User: The target is a putative acetyltransferase from Cyanophyceae.

Target sequence: MTKPQWATLSTEFIAQARQHLHYQAFVAEVAGTIVGSAGGQRFDGLYPWIFSYSDRQYGYIWGIYVEPDYRHRGIATRLTQLTVEHLRGIGCTRVVLNAAPKARPLYQRLGFIDSNLMQLDLNETKLP

Starting nanobody, numbered sequentially along the chain: EVQLVESGGGLVQAGGSLRLSCVASGIIDDDHTMAWYRQPPGNERDWVATILGDVLFYADSVKGRFTVSRDNAKNTLYLQMNSLEPEDTATYYCWDYNREIWGQGTLVTVSS

Predicted starting complex, target first:
């Protein structure tokens, strides 16, 4: 074993996302210290091609984080808005994200609504 | 009504620096959210940086190289651009979120 393969794969993923999926990261600073971040990109894998390209252009937001001491100052809201503005600007017509339960009110105030996505954990599930 | 006028663009070699200015004809204070956007040739506008009070927001591609700041007494927004790369070649625009107005843009060309 020479070097972490996952670090190389992560770097390659980000480079590919920037080039092909218009990945953009956003950071918030206060007095030179990074206190929050978010990321967004085009997302082609949510639906079969017939629903994704012919009818809808999806964007995905991931990695929204704000340091505890800087929460409740509107930073997460602004990071989300910046990410949405980016995705709109590259032609997305819808934006999706996975919301932690405690973060749902923030997204609801910005106009996000629940979707009909469901998940099944294949490692723990017994089918009838 | 209020106008935003950018200046400071030009031709610079990779690794160089430029400072852009955006002068507003009206008040831009700590309650105004101001931003820099850029439009590379043949592409859509991309967000670069935003300032709201003492909170600075940056696109990851410019973090550590670009610094946004404002001088409220001069109603001026600045973008200090260091370690410029050819990918930074674009027309740079000032945006006032509160008034929803754009400046006219200033061209930055970074040669390799």
């Amino acid at each position: 074993m020479t070097k972490p393969q996952w670090a190389t794969l992560s770097t390659e993923f980000i480079a590919q996302a920037r080039q092909h999926l218009h990945y953009q990261a956003f950071v918030a600073e206060v007095a030179g210290t990074i206190v929050g971040s978010a990321g967004g990109q085009r997302f082609d894998g949510l639906y079969p091609w017939i629903f994704s390209y012919s009818d809808r252009q999806y964007g995905y937001i991931w990695g929204i984080y704000v340091e505890p001491d800087y929460r409740h100052r509107g930073i997460a809201t602004r990071l989300t808005q910046l990410t949405v503005e980016h995705l709109r600007g590259i032609g997305c017509t819808r934006v999706v994200l996975n919301a932690a339960p405690k973060a749902r009110p923030l997204y609801q105030r910005l106009g996000f609504i629940d979707s009909n996505l469901m998940q099944l954990d294949l490692n723990e599930t017994k089918l009838p | 009504e209020v106008q935003l006028v950018e200046s400071g663009g030009g031709l610079v070699q990779a690794g160089g620096s430029l400072r852009l200015s955006c002068v507003a004809s009206g008040i831009i204070d700590d309650d105004h959210t101001m931003a820099w956007y850029r439009q590379p040739p043949g592409n859509e506008r991309d967000w670069v940086a935003t300032i709201l009070g003492d909170v600075l927001f940056y696109a990851d591609s410019v973090k550590g190289r670009f610094t946004v700041s404002r001088d409220n007494a001069k109603n001026t927004l600045y973008l200090q651009m260091n370690s410029l790369e050819p990918e930074d070649t674009a027309t740079y625009y000032c945006w006032d979120y509160n008034r929803e107005i754009w400046g006219q843009g200033t061209l930055v060309t970074v040669s390799s």

Model: Every verdict on binding here comes from a computed assessment of a predicted structure, so neither structures nor outcomes are measured.

User: Where does L56I land relative to the starting design?

Model: On par, in the predictions. Binder L56, in CDR2, makes a backbone-to-backbone hydrogen bond with the target's strand residue E29. Isoleucine preserves it, plausibly because the bond doesn't involve the side chain. L56 stays.

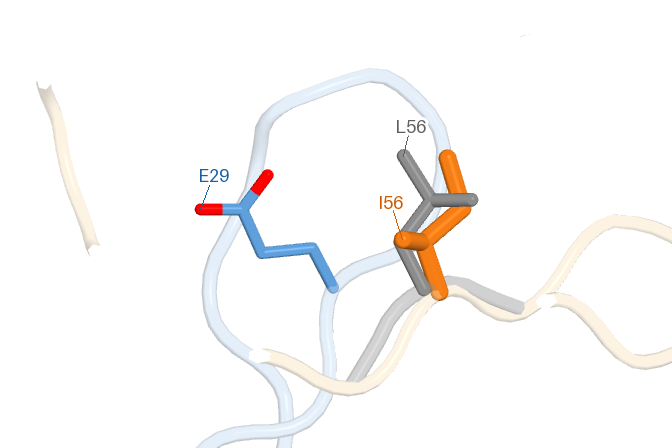
L56I beside target E29, with the old side chain gray, the new one orange and the target blue. Here and below, any dashes link polar atoms that lie close in one sampled model; only those that persist from model to model count as bonds in the text.

User: Does D54G make the nanobody bind better?

Model: No, predicted binding is far worse. Binder D54, also in CDR2, forms a salt bridge with R73 in a target loop. Glycine removes the charge and loosens the backbone, and the variant has no reliable pose. D54 stays.

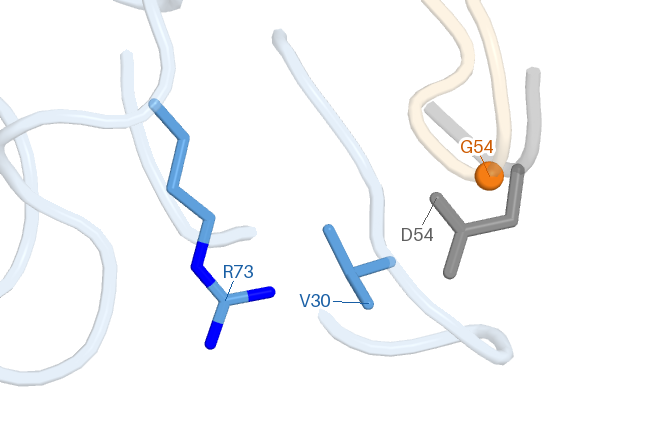
D54G with target V30 and R73.

User: Imagine changing only D54Y. How would affinity compare?

Model: Predicted affinity is lower. Tyrosine supplies bulk but no negative charge for target R73, and again the binder can't be placed confidently. The starting design remains the current lead.

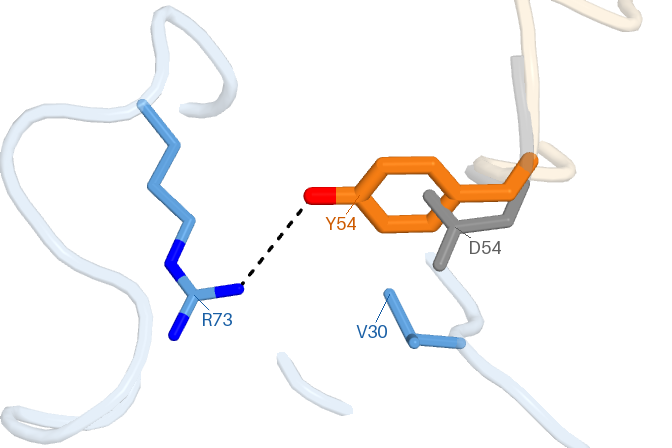
D54Y near target V30 and R73.

User: I only have budget for improvements. Does Y58N qualify?

Model: It does; predicted binding rises. Binder Y58, in CDR2, rests against target V27 and E29 and bonds to V27 backbone to backbone. Asparagine retains only the bond. Elsewhere, binder Y97 gains packing on target R78, while binder K63 leaves target V27 and I34. These shifts don't clearly explain the gain, but Y58N joins the current lead.

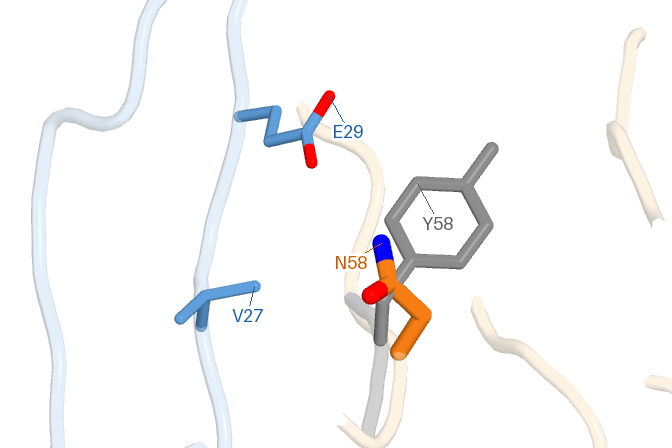
Y58N with target V27 and E29.

User: Give me a call on V55Y: keep, cut or indifferent?

Model: Cut; modelled binding is far worse. Binder V55, in CDR2, nestles against target A28, V30 and I75, a hydrophobic patch between strand and helix. Tyrosine yields no trustworthy pose, suggesting its ring doesn't fit there.

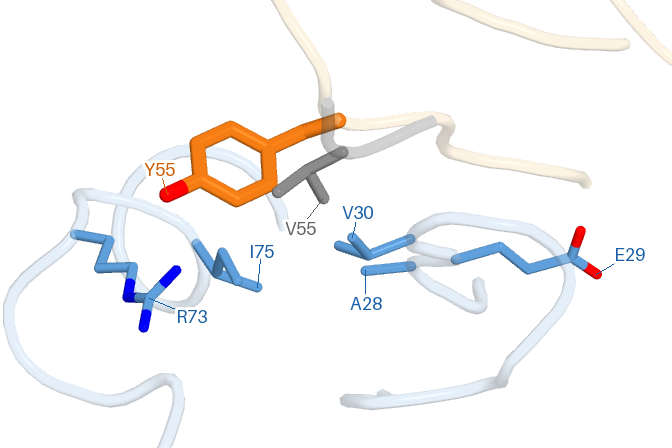
V55Y among target A28, E29, V30, R73 and I75.

User: Where does D54L fall against the current lead?

Model: Far below it, by prediction. In this lead, binder D54 only grazes target E29, V30, A31 and R73, yet leucine leaves the pose uncertain. Glycine, tyrosine and leucine all lack aspartate's charge, which may matter even without a steady salt bridge. D54 stays.

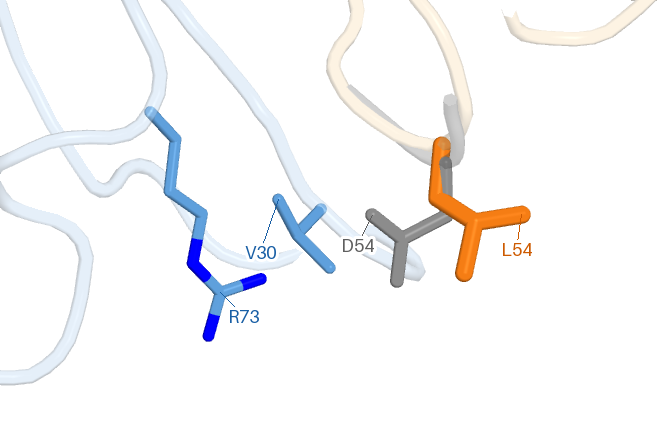
D54L beside target V30 and R73.

User: Quick question: does L52E help binding?

Model: Yes, predicted binding goes up. Binder L52, in CDR2, merely brushes target R73 and G74. Glutamate forms a salt bridge with R78 on the target's helix, apparently putting an underused position to work. L52E is carried forward.

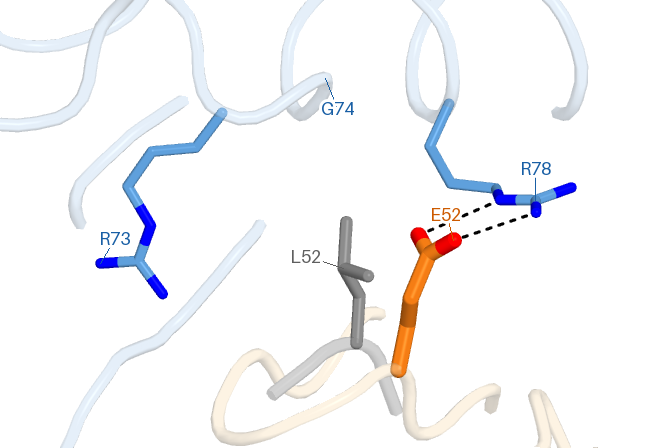
L52E with target R73, G74 and R78.

User: Suppose the only difference from the current lead is F57W. What happens to affinity?

Model: It is predicted to be much lower. Binder F57, in CDR2, sits against target A28 on the strand and I75, R78, L79 and L82 on the helix. Tryptophan gives no dependable pose, probably because its double ring is too wide for this groove. The replacement is dropped.

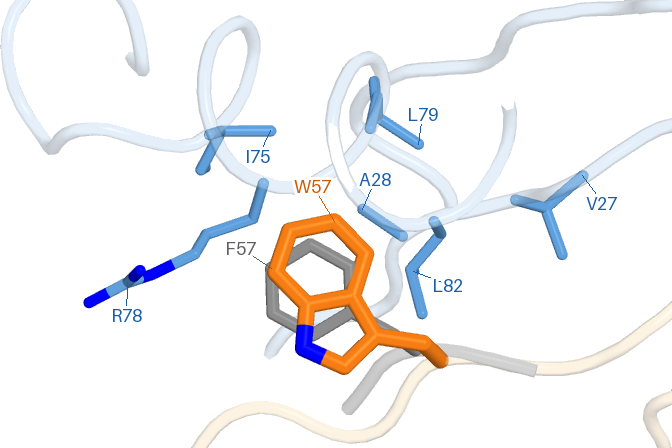
F57W among target V27, A28, I75, R78, L79 and L82.

User: Does L56I earn a place in my budget on this newer lead?

Model: It doesn't; predicted binding is flat again. Either residue makes the same backbone hydrogen bond to target E29, so L56 stays.

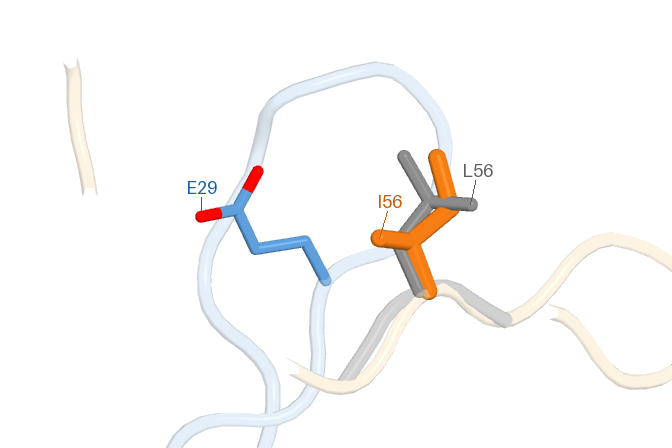
L56I next to target E29.

User: Keep, cut or indifferent on F57Y?

Model: Keep; computed binding improves. Tyrosine retains phenylalanine's packing on target A28, R78, L79 and L82, though not I75. The binder's framework residue Y37 also gains packing and a hydrogen bond with target E85. The groove seems to suit a single ring, and a small shift in seating may explain the gain. Y57 enters the current lead.

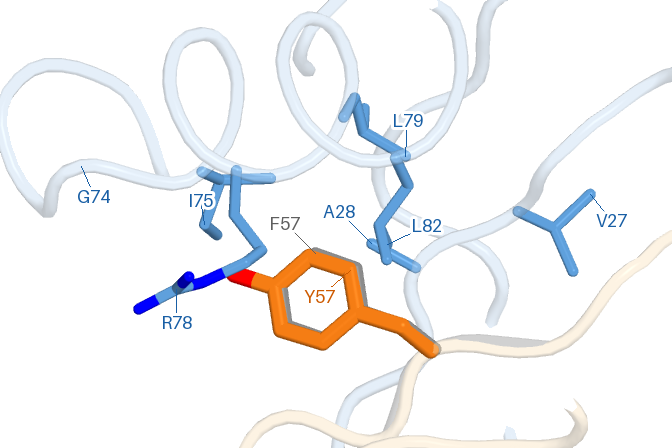
F57Y with target A28, I75, R78, L79 and L82.

User: Where does E52D land?

Model: Below the current lead in the predictions. Binder E52 has a salt bridge with target R78, whereas aspartate hardly reaches that arginine. It has the same charge but is one carbon shorter, so length appears to count too. E52 stays.

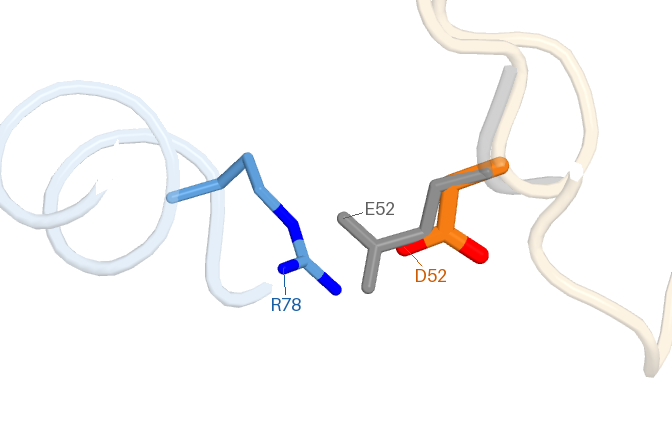
E52D beside target R78.

User: Does V55R make binding stronger?

Model: No, it is predicted to be far weaker. Binder V55 lies against target V30 and I75, and arginine leaves no convincing pose. Like tyrosine, it is probably too large, and it brings positive charge near target R73. V55 stays.

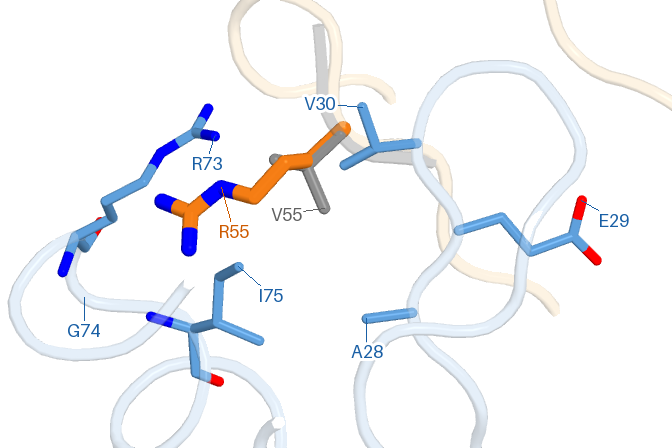
V55R laid onto the earlier design's pose, near target A28, V30, R73 and I75.

User: Imagine V55T, N58Y, Y97A and E100D together. How would affinity compare?

Model: Predicted affinity is far lower. Binder T55 lacks valine's packing on target V30 and I75, and Y58 lacks asparagine's backbone bond to target V27. In CDR3, A97 touches target G74 and T77 where tyrosine met R78, and D100 forms a salt bridge with R78 where glutamate had no stable contact. Binder Y37 loses target E85, and binder D54 loses target R73. The nanobody seems to have shifted, but no single replacement can be blamed, and none is retained from this round.

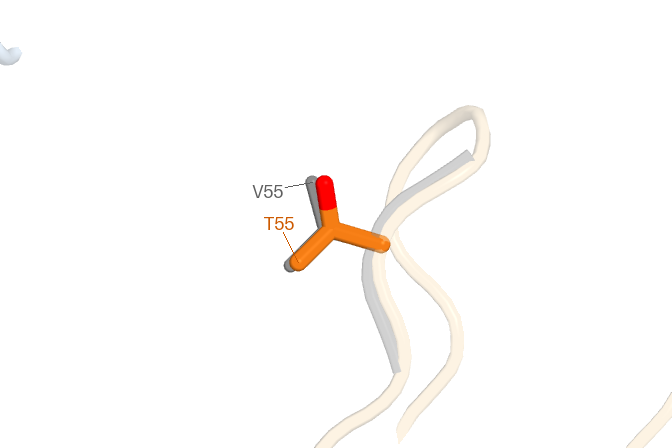
V55T with the old binder laid onto the new pose, and no target residue close enough to draw.

User: Is N98D worth spending on?

Model: No, modelled binding is about the same. Neither asparagine nor aspartate at this CDR3 position makes lasting contact with the target, so the added charge has no evident partner. N98 stays.

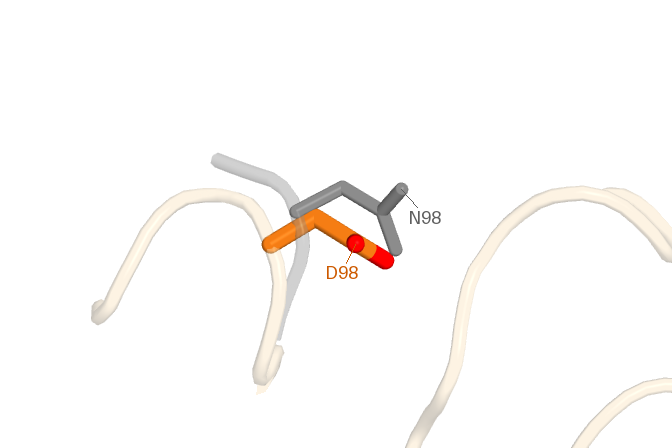
N98D, with no target residue near enough to show.

User: What's your call on D29N, T50Y, N58Y and Y97A together?

Model: Keep; predicted binding improves. In CDR2, binder T50 scarcely meets target L82, while Y50 packs against it, and restoring Y58 preserves the backbone bond to target V27. Binder A97 gives up tyrosine's contact with target R78, and binder position 29, in CDR1, has no steady contact either way. Binder D46 gains a hydrogen bond to target H86, binder W47 gains one to the backbone of target L82, and binder A59 packs against target F26.

Fuller coverage of the helix may help, though no replacement can be credited alone. N58Y and Y97A also appeared in the earlier combination that fared badly, so context evidently matters. The whole set enters the current lead.

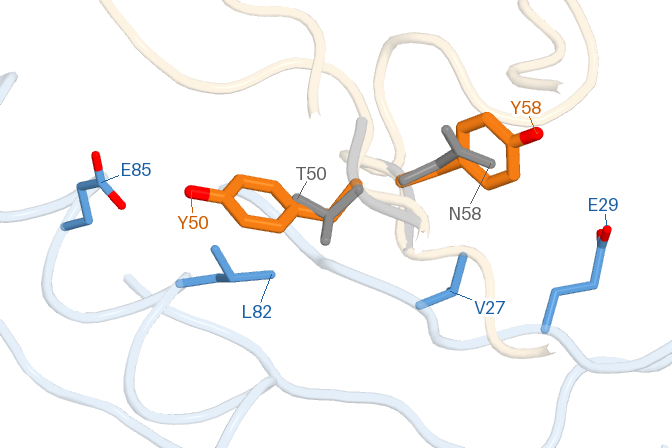
N58Y and T50Y with target V27, E29, L82 and E85.

User: Where does Y58R stand against the current lead?

Model: On par, as modelled. Arginine keeps tyrosine's backbone bond to target V27, packs on that residue and forms a salt bridge with target E29. However, binder K63 loses its own salt bridge to E29 and its packing on target V27 and I34. One basic residue seems to displace another, so Y58 stays.

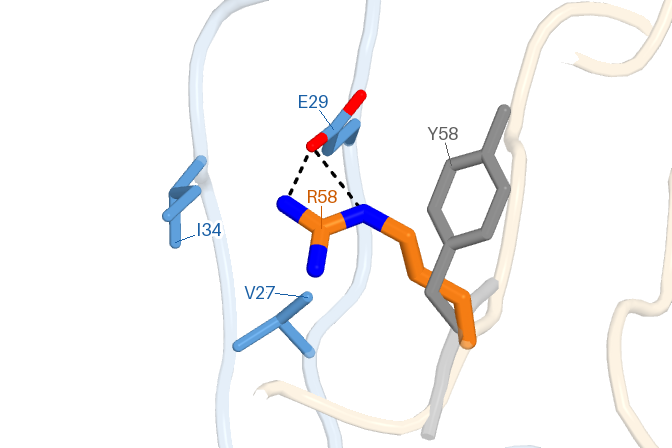
Y58R with target V27, E29 and I34.

User: Does T33I improve binding?

Model: No, predicted binding stays about level. At this CDR1 position, threonine and isoleucine both just skim target R78, so the extra hydrophobicity apparently finds little to bury. T33 stays.

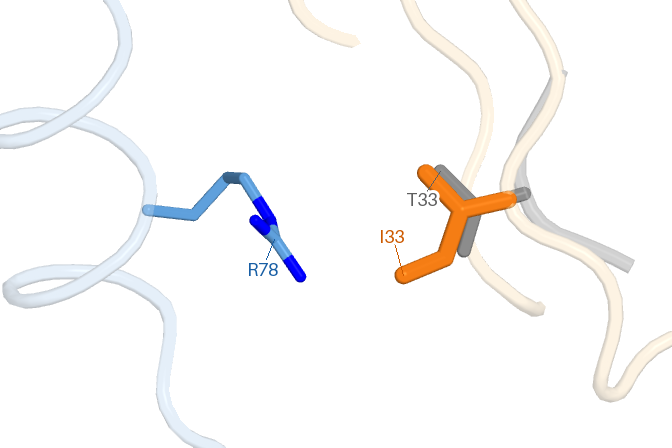
T33I near target R78.

User: Which design is best overall, and what does this target want?

Model: The current lead, carrying D29N, T50Y, L52E, F57Y and Y97A, is predicted to bind far better than the start, with a confidently modelled interface.

Its sequence: EVQLVESGGGLVQAGGSLRLSCVASGIINDDHTMAWYRQPPGNERDWVAYIEGDVLYYADSVKGRFTVSRDNAKNTLYLQMNSLEPEDTATYYCWDANREIWGQGTLVTVSS

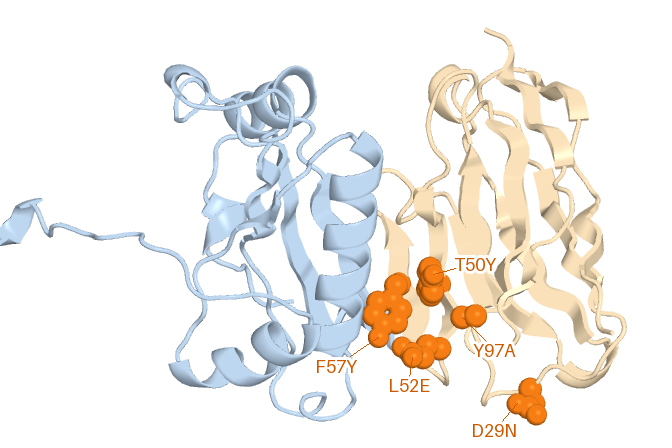
The whole final complex, with the target pale blue, the binder pale orange and side chains that differ from the start as orange spheres.

The predictions favor a binder that uses CDR2 and nearby framework to grip the target's strand and adjacent helix. Binder positions 56, 58 and 60 bond to the backbone of target E29, V27 and A25, and the side chains at 56 and 58 allow some variation. Packing calls for a compact valine at 55 against target V30 and I75, and a single aromatic ring at 57, preferably tyrosine, against target A28, R78, L79 and L82.

The target's arginines favor acidic partners: binder D54 for R73, and the longer reach of binder E52 for R78. In the best model, binder D60 also pairs with target R18 and binder K63 with target E29, while binder Y37, D46, W47 and Y50 cover the helix around target L82, E85 and H86, though none of these is varied alone.

The predictions argue against removing the charge at binder position 54, shortening the acid at 52, putting large residues at 55 or widening the ring at 57. The replacements tried at 33 and 98, which have little or no contact with the target, offer no predicted gain.